User: One tryptophan on this target touches more of my binder than any other residue does. The target is the cysteine-rich CPCC domain-containing protein from Bacteroidota, and the binder is a 79-residue minibinder.

Target: MDLHTCPGCGYPTLSERGGYEICEICDWEDDNQDDKNADEIWGGPNSDLSLTENRLNIGKTLNHLADSLNGKVNQDPRKFFEIFDRHNARMNSIDQNKLWDADINDPIWKEYKEKQKMILTDLVTE

Starting binder: MKFRDFVEEEIEKVVEEAEKRGLVDPDEPIYVTVNLYLDGDEEPVRKGIVVVRDPNTGELELIPIPPPPPGLITVPLKQ

In silico complex, binder last:
């Protein structure tokens, strides 16, 4: 299955972009909003939630704040934490310090991209 | 240019702007995603960074995260 990245959470949960599919991880309904218009409130399936606000709500969930979810889209943080923990475990095979210190033109970035795509796809399909 | 050098320069700008706009709480960790666009690719590789402000010095500490977090604040970088 060739999945597309959800603009809300960064996991490859979408079968296509702009198809109004609901991301199973962050509950963002994909109305084709993306980085260029992330601050806008489009008012459709995501109500008064902008893509930026969805992304900020995910960050608050990572911080374990008691009132962290300001989102109006129904977000179940247990799903996110489960995939995040599995993601951490699998990505430990990649030396993060090498990436941090690498030149932006280093071929390690292509290797990382391919491994990241494979890991992320496996996480959401199993 | 090293990825670290870009992150240190650009993340401060993006975080300060987000704080100015009231999008983030300066007392909390901030999750930033850098989208690195490899030459000829439309889909980026994503790298997560946690930004924490040192309460004593006011300086930002940048912590690379092993997995990419969801794109809280997204910063593009092209090869």
């Amino acid at each position: 299955m060739d999945l597309h990245t959800c603009p809300g959470c960064g996991y490859p949960t979408l079968s296509e972009r702009g198809g109004y599919e609901i991301c199973e991880i962050c509950d963002w309904e994909d109305d084709n909003q993306d980085d260029k218009n992330a601050d806008e409130i489009w008012g459709g399936p995501n109500s008064d939630l902008s893509l930026t606000e969805n992304r900020l709500n995910i960050g608050k969930t990572l911080n374990h704040l008691a009132d962290s979810l300001n989102g109006k889209v129904n977000q179940d943080p247990r799903k996110f934490f489960e995939i995040f923990d599995r993601h951490n475990a699998r990505m430990n095979s990649i030396d993060q310090n090498k990436l941090w210190d690498a030149d932006i033109n280093d071929p390690i970035w292509k290797e990382y991209k391919e491994k990241q795509k494979m890991i992320l796809t496996d996480l959401v399909t199993e | 240019m090293k990825f670290r050098d870009f992150v240190e320069e650009e993340i401060e700008k993006v975080v300060e702007e987000a704080e100015k706009r009231g999008l983030v709480d300066p007392d909390e960790p901030i999750y930033v995603t850098v989208n690195l666009y490899l030459d000829g690719d439309e889909e980026p590789v994503r790298k997560g960074i946690v930004v924490v402000r040192d309460p004593n010095t006011g300086e930002l500490e940048l912590i690379p995260i092993p997995p990419p977090p969801p794109g809280l604040i997204t910063v593009p970088l092209k090869q």

What does the interface look like before anything changes?

Reply: That tryptophan is the target's Trp100. The binder's Phe3, Arg4 and Val7 on helix 1 pack on it, as do Ile49, Leu62 and Pro64 on the strands. Phe3 also reaches the target's Trp109, which Leu36 and Leu38 cover too. Around this greasy centre lie charges: binder Arg4 pairs with target Asp101, and binder Asp41 with target Lys113. The structures are computed models, and the direction of every binding change below is a computational prediction that no measurement has confirmed.

User: Starting from that parent, what's the verdict on p.Val7Ala + p.Pro76Val?

Reply: Favourable: binding is predicted to improve, and this mutant becomes the parent. On helix 1, Ala7 still packs on target Trp100 despite its smaller side chain. On strand 4, Pro76 had no steady contact, while Val76 packs on target Asp35. Elsewhere, binder Glu43 gains a salt bridge with target Lys117. The two mutations came together, so neither can claim the gain.

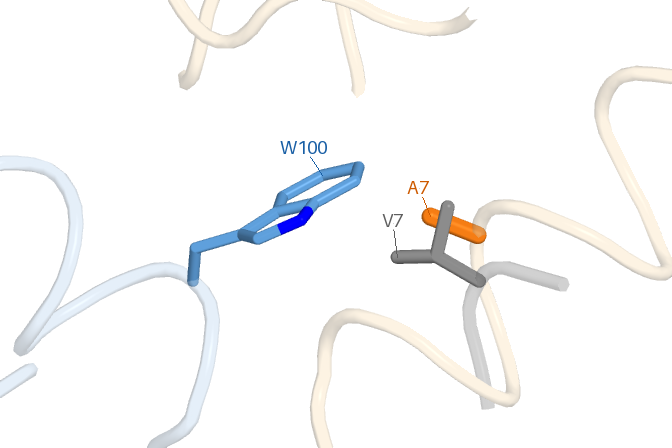
p.Val7Ala beside the target's Trp100, with the old side chain in gray, the new one in orange and the target in blue. Only one of the repeated predictions is pictured each time, with dashes for its possible hydrogen bonds; the text counts only contacts that most of the models share.

User: Does p.Met1Leu + p.Leu23Ile leave binding intact?

Reply: Yes, predicted binding is essentially untouched, and the parent stays. Residue 1 keeps its backbone hydrogen bonds to target Asp103 and Ile104, and Leu1 adds packing on Ile104. In a loop, Leu23 packed on target Leu56, but Ile23 only grazes Lys60. A small gain and a small loss may cancel out.

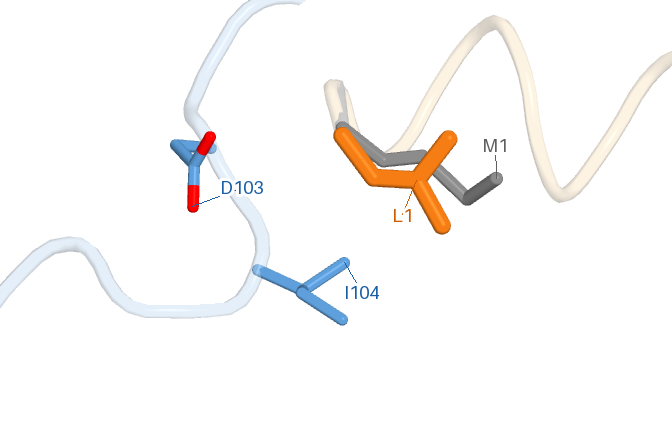
p.Met1Leu near the target's Asp103 and Ile104.

User: Real talk, is p.Asn35Trp + p.Asp41Glu bad news for binding?

Reply: Yes, predicted binding suffers, so the parent is kept. Asn35, on strand 1, hydrogen-bonds to target Asp35; Trp35 gives that up and packs on target Pro7. Glu41 holds the salt bridge to Lys113 and adds one to Lys110. The likelier weak point is therefore the large, mostly nonpolar ring replacing a small polar group beside an acid, though the pair was not separated.

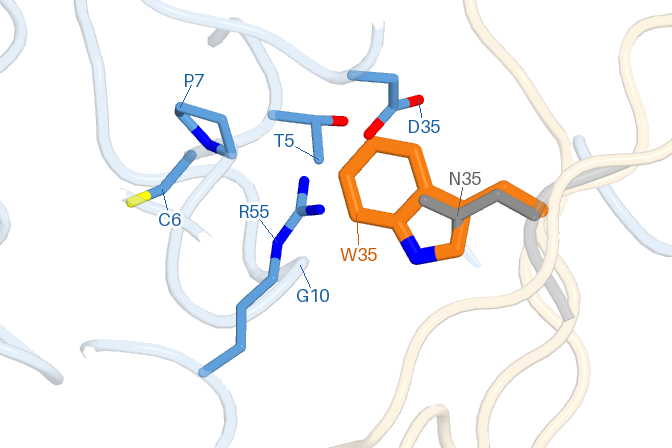
p.Asn35Trp among the target's Pro7, Asp35 and neighbouring residues.

User: Classify the effect of p.Lys2Trp + p.Leu77Tyr on binding to the target as increased, decreased or unchanged.

Reply: Unchanged, by prediction, and the parent stands. Lys2, near the N-terminus, packs on target Asp101 and hydrogen-bonds to its backbone; Trp2 makes only light contact with Asp101, Ala102 and Asp103. On strand 4, Tyr77 packs on target Ile104 just as Leu77 did. Binder Phe6 and Leu36 also settle against Ile104, which may offset what Lys2 gave up.

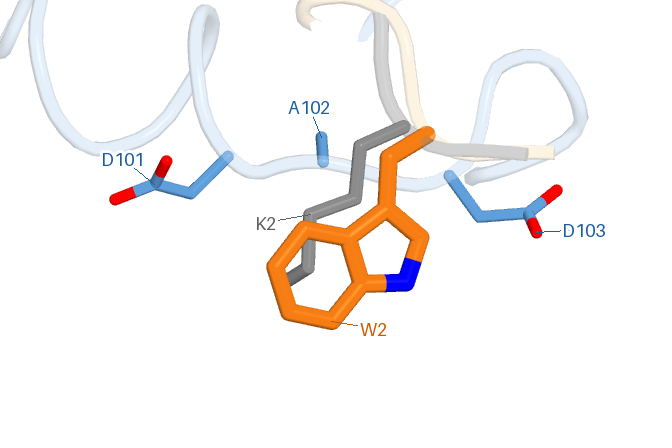
p.Lys2Trp near the target's Asp101, Ala102 and Asp103.

User: Would p.Leu23Ile + p.Arg46Trp + p.Ile49Leu + p.Gly71Leu be a gain or a loss for binding, in your view?

Reply: Seemingly a loss, and a large one by prediction; the parent remains. On strand 2, Arg46 hydrogen-bonds to target Thr5 and packs on Gly10. Trp46 turns to Gln96, Trp109 and Tyr112 instead. Leu49 loses Ile49's packing on Trp100, and Ile23 barely meets Leu56. Leu71 does gain contacts, with Arg55 and Gly59. Binder Asn35 and Tyr37 both let go of target Asp35. With four mutations at once, the blame can't be assigned.

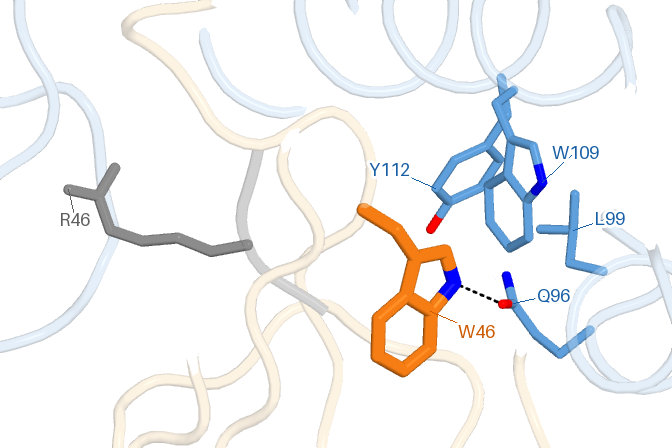
p.Arg46Trp near the target's Gln96, Trp109 and Tyr112, with the old binder laid onto the new pose.

User: And p.Phe3Thr + p.Arg46Glu + p.Pro66Glu + p.Pro67Ile: what's the verdict?

Reply: Unfavourable, with much weaker binding predicted, so the parent holds. The model finds no dependable placement for this mutant, which leaves no new contacts to compare. What was at stake is clear: Phe3 on Trp100 and Trp109, Arg46 at Thr5 and Gly10, Pro66 on Asn88, Met91 and Gln96, and Pro67 on His87. Trading the aromatic Phe3 for a small polar residue plausibly hurts, but the other three changes are tangled up with it.

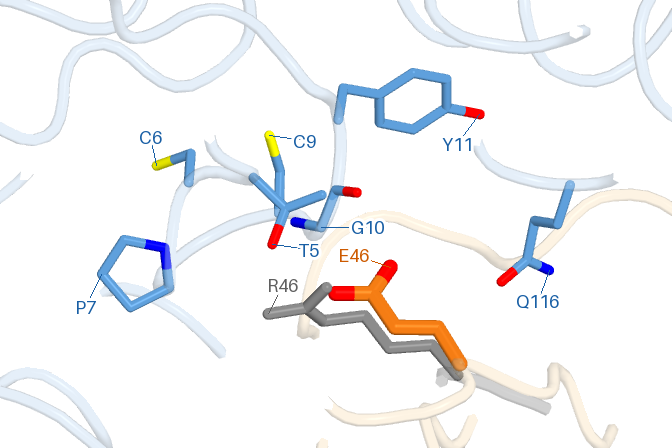
p.Arg46Glu near the target's Thr5, Gly10 and Gln116, with the mutant laid onto the parent's pose.

User: Does p.Phe3Gln + p.Glu43Phe leave binding intact?

Reply: No, it is predicted to impair binding severely, and the parent is unchanged. Gln3 still packs on both tryptophans and keeps its backbone hydrogen bonds with Ala102. The visible damage is at loop residue 43: Glu43 bonds to Thr5 and forms a salt bridge with Lys117, while Phe43 keeps only a backbone hydrogen bond to Lys113. Losing a negative charge beside lysines probably contributes, though Phe3Gln may as well.

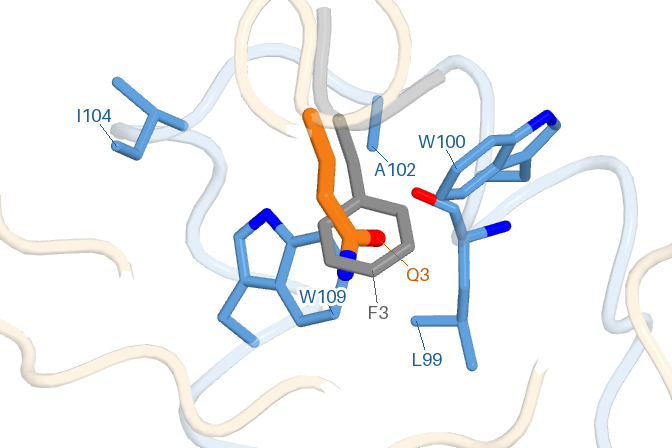
p.Phe3Gln facing the target's Trp100, Ala102 and Trp109.

User: Real talk, is p.Phe3Asp + p.Asp41Glu + p.Arg46Tyr + p.Pro68Leu bad news for binding?

Reply: Yes, binding is predicted to suffer badly, and the parent stays put. Again the model can't place the mutant reliably, so its contacts are unknown. In the parent, Phe3 covers two tryptophans, Asp41 pairs with Lys113, Arg46 holds Thr5, and loop residue Pro68 only skims Tyr11, Phe84, His87 and Leu120. A charged Asp3 is a poor match for an aromatic surface, which may be part of the story.

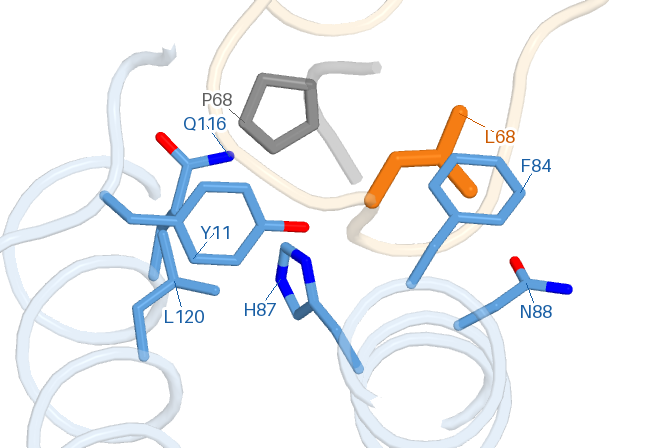
p.Pro68Leu near the target's Tyr11, Phe84, His87 and Leu120, with the mutant laid onto the parent's pose.

User: Classify p.Glu8Lys + p.Pro68Ile: is binding increased, decreased or unchanged?

Reply: Increased, by prediction, and this mutant is the new parent. Residue 8, on helix 1, has no steady target contact as Glu or as Lys. Ile68 turns a light touch into real contact: it packs on target Tyr11, His87 and Gln116, and its backbone hydrogen-bonds to Tyr11 and His87. The new nonpolar packing is a reasonable explanation, though Glu8Lys wasn't tested apart from it.

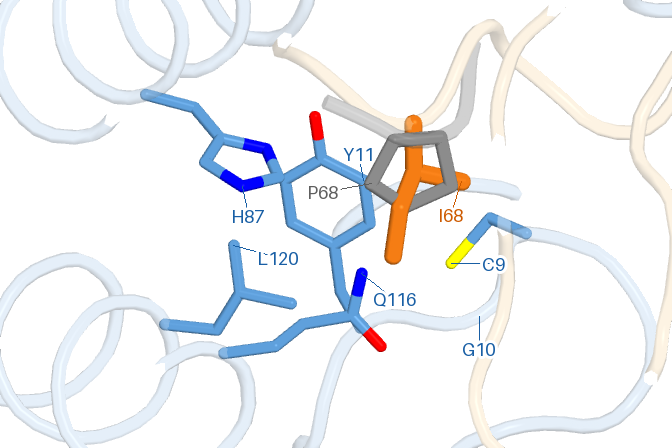
p.Pro68Ile beside the target's Tyr11, His87 and Gln116.

User: Would p.Leu36Val + p.Arg46Leu be a gain or a loss?

Reply: Seemingly a loss: binding is predicted to weaken, and the parent is retained. Leu36, on strand 1, packs on target Ile104 and Trp109; the shorter Val36 just brushes Trp109. Leu46 keeps the backbone hydrogen bond to Gln116 and packs there, but loses Arg46's contacts with Thr5 and Gly10. Less nonpolar reach at 36 and no charged side chain at 46 could each matter.

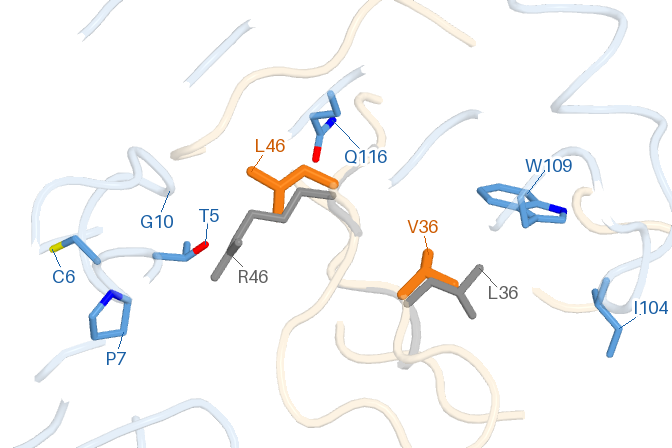
p.Leu36Val and p.Arg46Leu with the target's Thr5, Gly10, Ile104, Trp109 and Gln116.

User: What's the verdict on p.Ala7Ile + p.Pro67Val?

Reply: Neutral: predicted binding is unchanged, and so is the parent. Ile7 packs more firmly on target Trp100 than Ala7 does. Val67, in the loop, covers the same Phe84, His87 and Asn88 as Pro67. One nonpolar residue replaces another at both places, which fits the flat result.

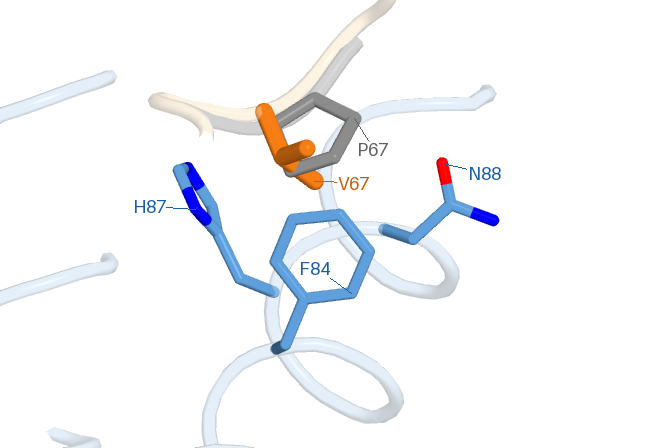
p.Pro67Val against the target's Phe84, His87 and Asn88.

User: Does p.Glu43Lys + p.Val45Gly leave binding intact?

Reply: No, a large loss of binding is predicted, and the parent continues. Glu43's links to Thr5, Lys113 and Lys117 all vanish, and Lys43 has no steady contact. On strand 2, Val45 packs on Tyr112 and Lys113, while Gly45, with no side chain to offer, touches nothing steadily. Putting a positive charge near lysines likely repels, but the two losses can't be weighed separately.

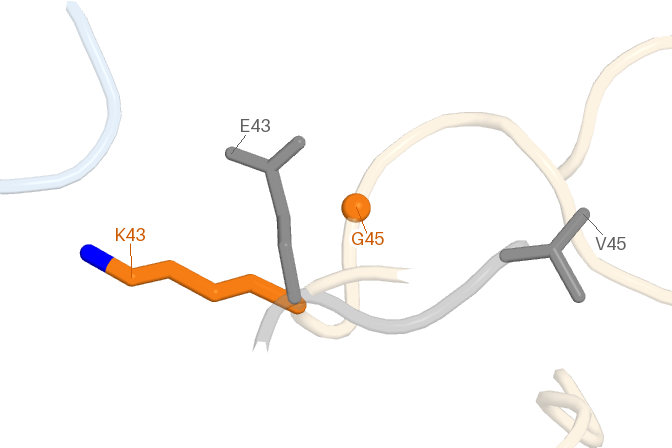
p.Glu43Lys and p.Val45Gly, with the old binder laid onto the new pose and no target residue close enough to draw.

User: Real talk, is p.Pro44Lys + p.Leu62Ile bad news?

Reply: Yes, binding is predicted to weaken, so the parent stays. Loop residue Lys44 gains salt bridges with target Asp34 and Asp35, but sits near the like-charged Arg55. Ile62, on strand 3, still packs on Trp100. Next door, Glu43 loses its hydrogen bonds to and packing on Thr5. That loss may outweigh the new salt bridges.

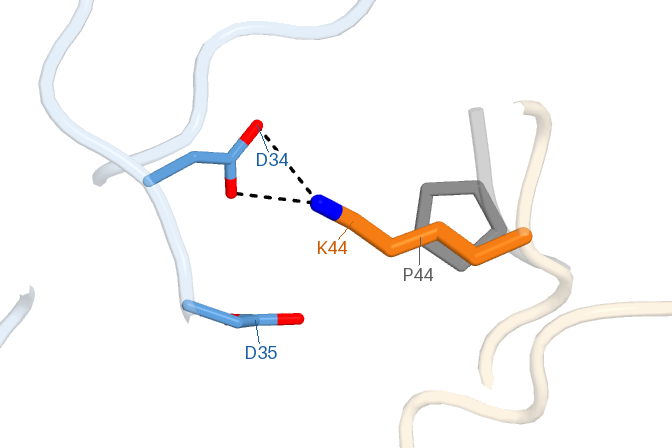
p.Pro44Lys near the target's Asp34 and Asp35.

User: Classify p.Phe3Leu + p.Leu38Asp for me: increased, decreased or unchanged?

Reply: Decreased, and by a large predicted margin; the parent is kept. Leu3 packs on Trp100, Trp109 and also Ile104, with its backbone bonds to Ala102 intact. Leu38, in a loop, packs on Trp109, Lys110 and Lys113, and Asp38 has no steady contact at all. Swapping a nonpolar side chain for a charged one there is the more visible fault, though Phe3Leu isn't cleared.

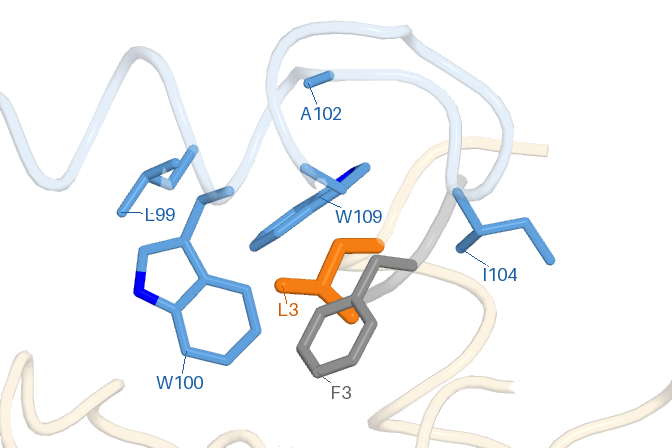
p.Phe3Leu facing the target's Trp100, Ile104 and Trp109.

User: Is p.Phe6Tyr + p.Val50Leu + p.Val52Ile + p.Leu72Gln a gain or a loss for binding?

Reply: Seemingly a gain: binding is predicted to improve, and this mutant takes over as the parent. Tyr6, on helix 1, packs on Ile104 as Phe6 did. Residues 50 and 52, on strand 2, have no steady target contact before or after. In the loop, Gln72 keeps the packing on target Gly59 and adds a hydrogen bond to Asn63. That polar match is the clearest new contact, but credit is shared among four mutations.

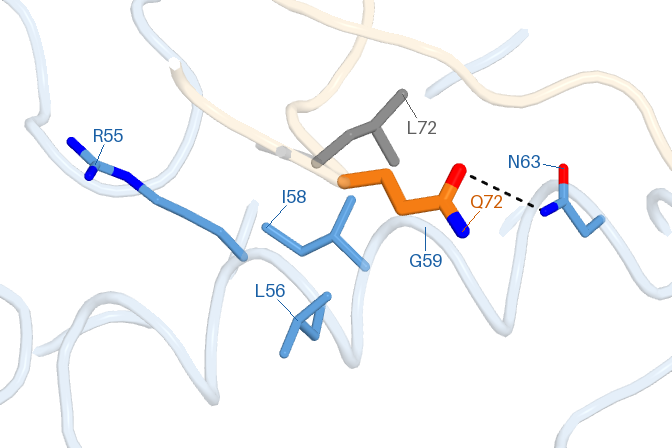
p.Leu72Gln near the target's Gly59 and Asn63.

User: What's the verdict on p.Glu43Ala + p.Pro44Ser?

Reply: Unfavourable, with weaker binding predicted, and the parent is unchanged. Ala43 keeps the backbone hydrogen bond to Lys113 but loses the side chain's hold on Thr5 and Lys117. Ser44 touches Lys113 as lightly as Pro44 did. Arg46 also drops its hydrogen bond to Thr5. The missing acid at 43 is the likelier cause.

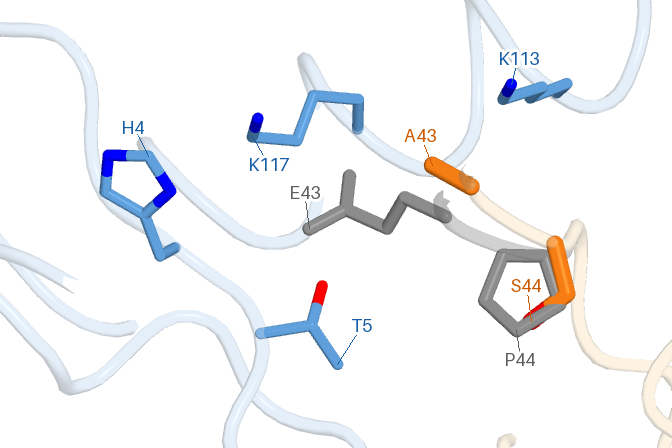
p.Glu43Ala and p.Pro44Ser near the target's Thr5, Lys113 and Lys117.

User: Does p.Glu28Asp + p.Leu38Ile + p.Arg46Lys + p.Pro64Lys leave binding intact?

Reply: No, it is predicted to impair binding heavily, and the parent stands. The whole binder shifts on the target. Residue 28 makes no steady contact either way. Ile38 loses Lys113, Lys64 loses Gln96 but keeps Trp100, and Lys46 retains only the backbone hydrogen bond to Gln116. So a positive charge at 46 doesn't by itself preserve Arg46's contacts. The shift prevents pinning the loss on one mutation.

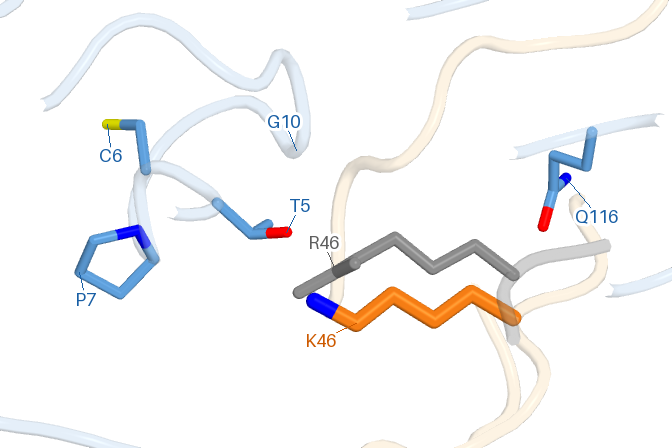
p.Arg46Lys near the target's Thr5, Gly10 and Gln116.

User: Real talk, is p.Phe3Tyr + p.Pro69Val bad news for binding?

Reply: Yes, predicted binding weakens, and the parent remains. Tyr3 packs on both tryptophans and Ile104 and keeps the backbone bonds to Ala102. Loop residue Val69 makes only light contact, as Pro69 did. Those local contacts don't explain the loss. Farther off, Glu43 and Arg46 loosen from Thr5, and Leu77 leaves Ile104.

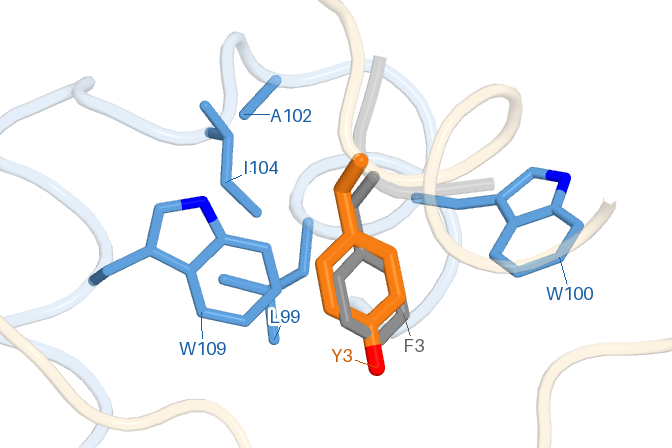
p.Phe3Tyr facing the target's Trp100, Ile104 and Trp109.

User: Which design comes out best, and what does this target want from a binder?

Reply: The best is the parent set by p.Phe6Tyr + p.Val50Leu + p.Val52Ile + p.Leu72Gln, which also carries Ala7, Val76, Lys8 and Ile68. Its binding is predicted to be far stronger than the starting design's.

Final binder: MKFRDYAKEEIEKVVEEAEKRGLVDPDEPIYVTVNLYLDGDEEPVRKGILVIRDPNTGELELIPIPPIPPGQITVVLKQ

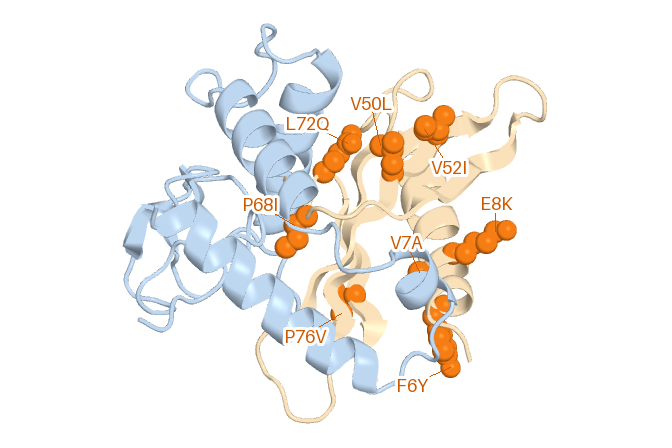
The whole final complex, with the target in pale blue, the binder in pale orange and the changed side chains as orange spheres.

User: And the lessons?

Reply: The predictions favor a nonpolar core over target Trp100, Trp109 and Ile104. Keep Phe at 3: Thr, Gln, Asp, Leu and Tyr all appear in weaker mutants, although always with company, and some keep the packing. Keep Leu at 38, where both Asp and Ile accompany large losses, and probably at 36.

Around that core, charge and polarity should match. Position 43 wants an acid facing Lys113 and Lys117 and bonding to Thr5; Phe, Lys and Ala all coincide with losses. Position 46 favors Arg, since Trp, Glu, Tyr, Leu and Lys all appear in weaker mutants, again never alone. Asn35 suits target Asp35, and Gln72 suits Asn63.

Ile68 looks useful against Tyr11 and His87. Position 7 is forgiving, with Ala and Ile predicted about equal. Avoid charges or small polar groups on the tryptophans, a positive charge at 43, and new salt bridges that disturb Glu43.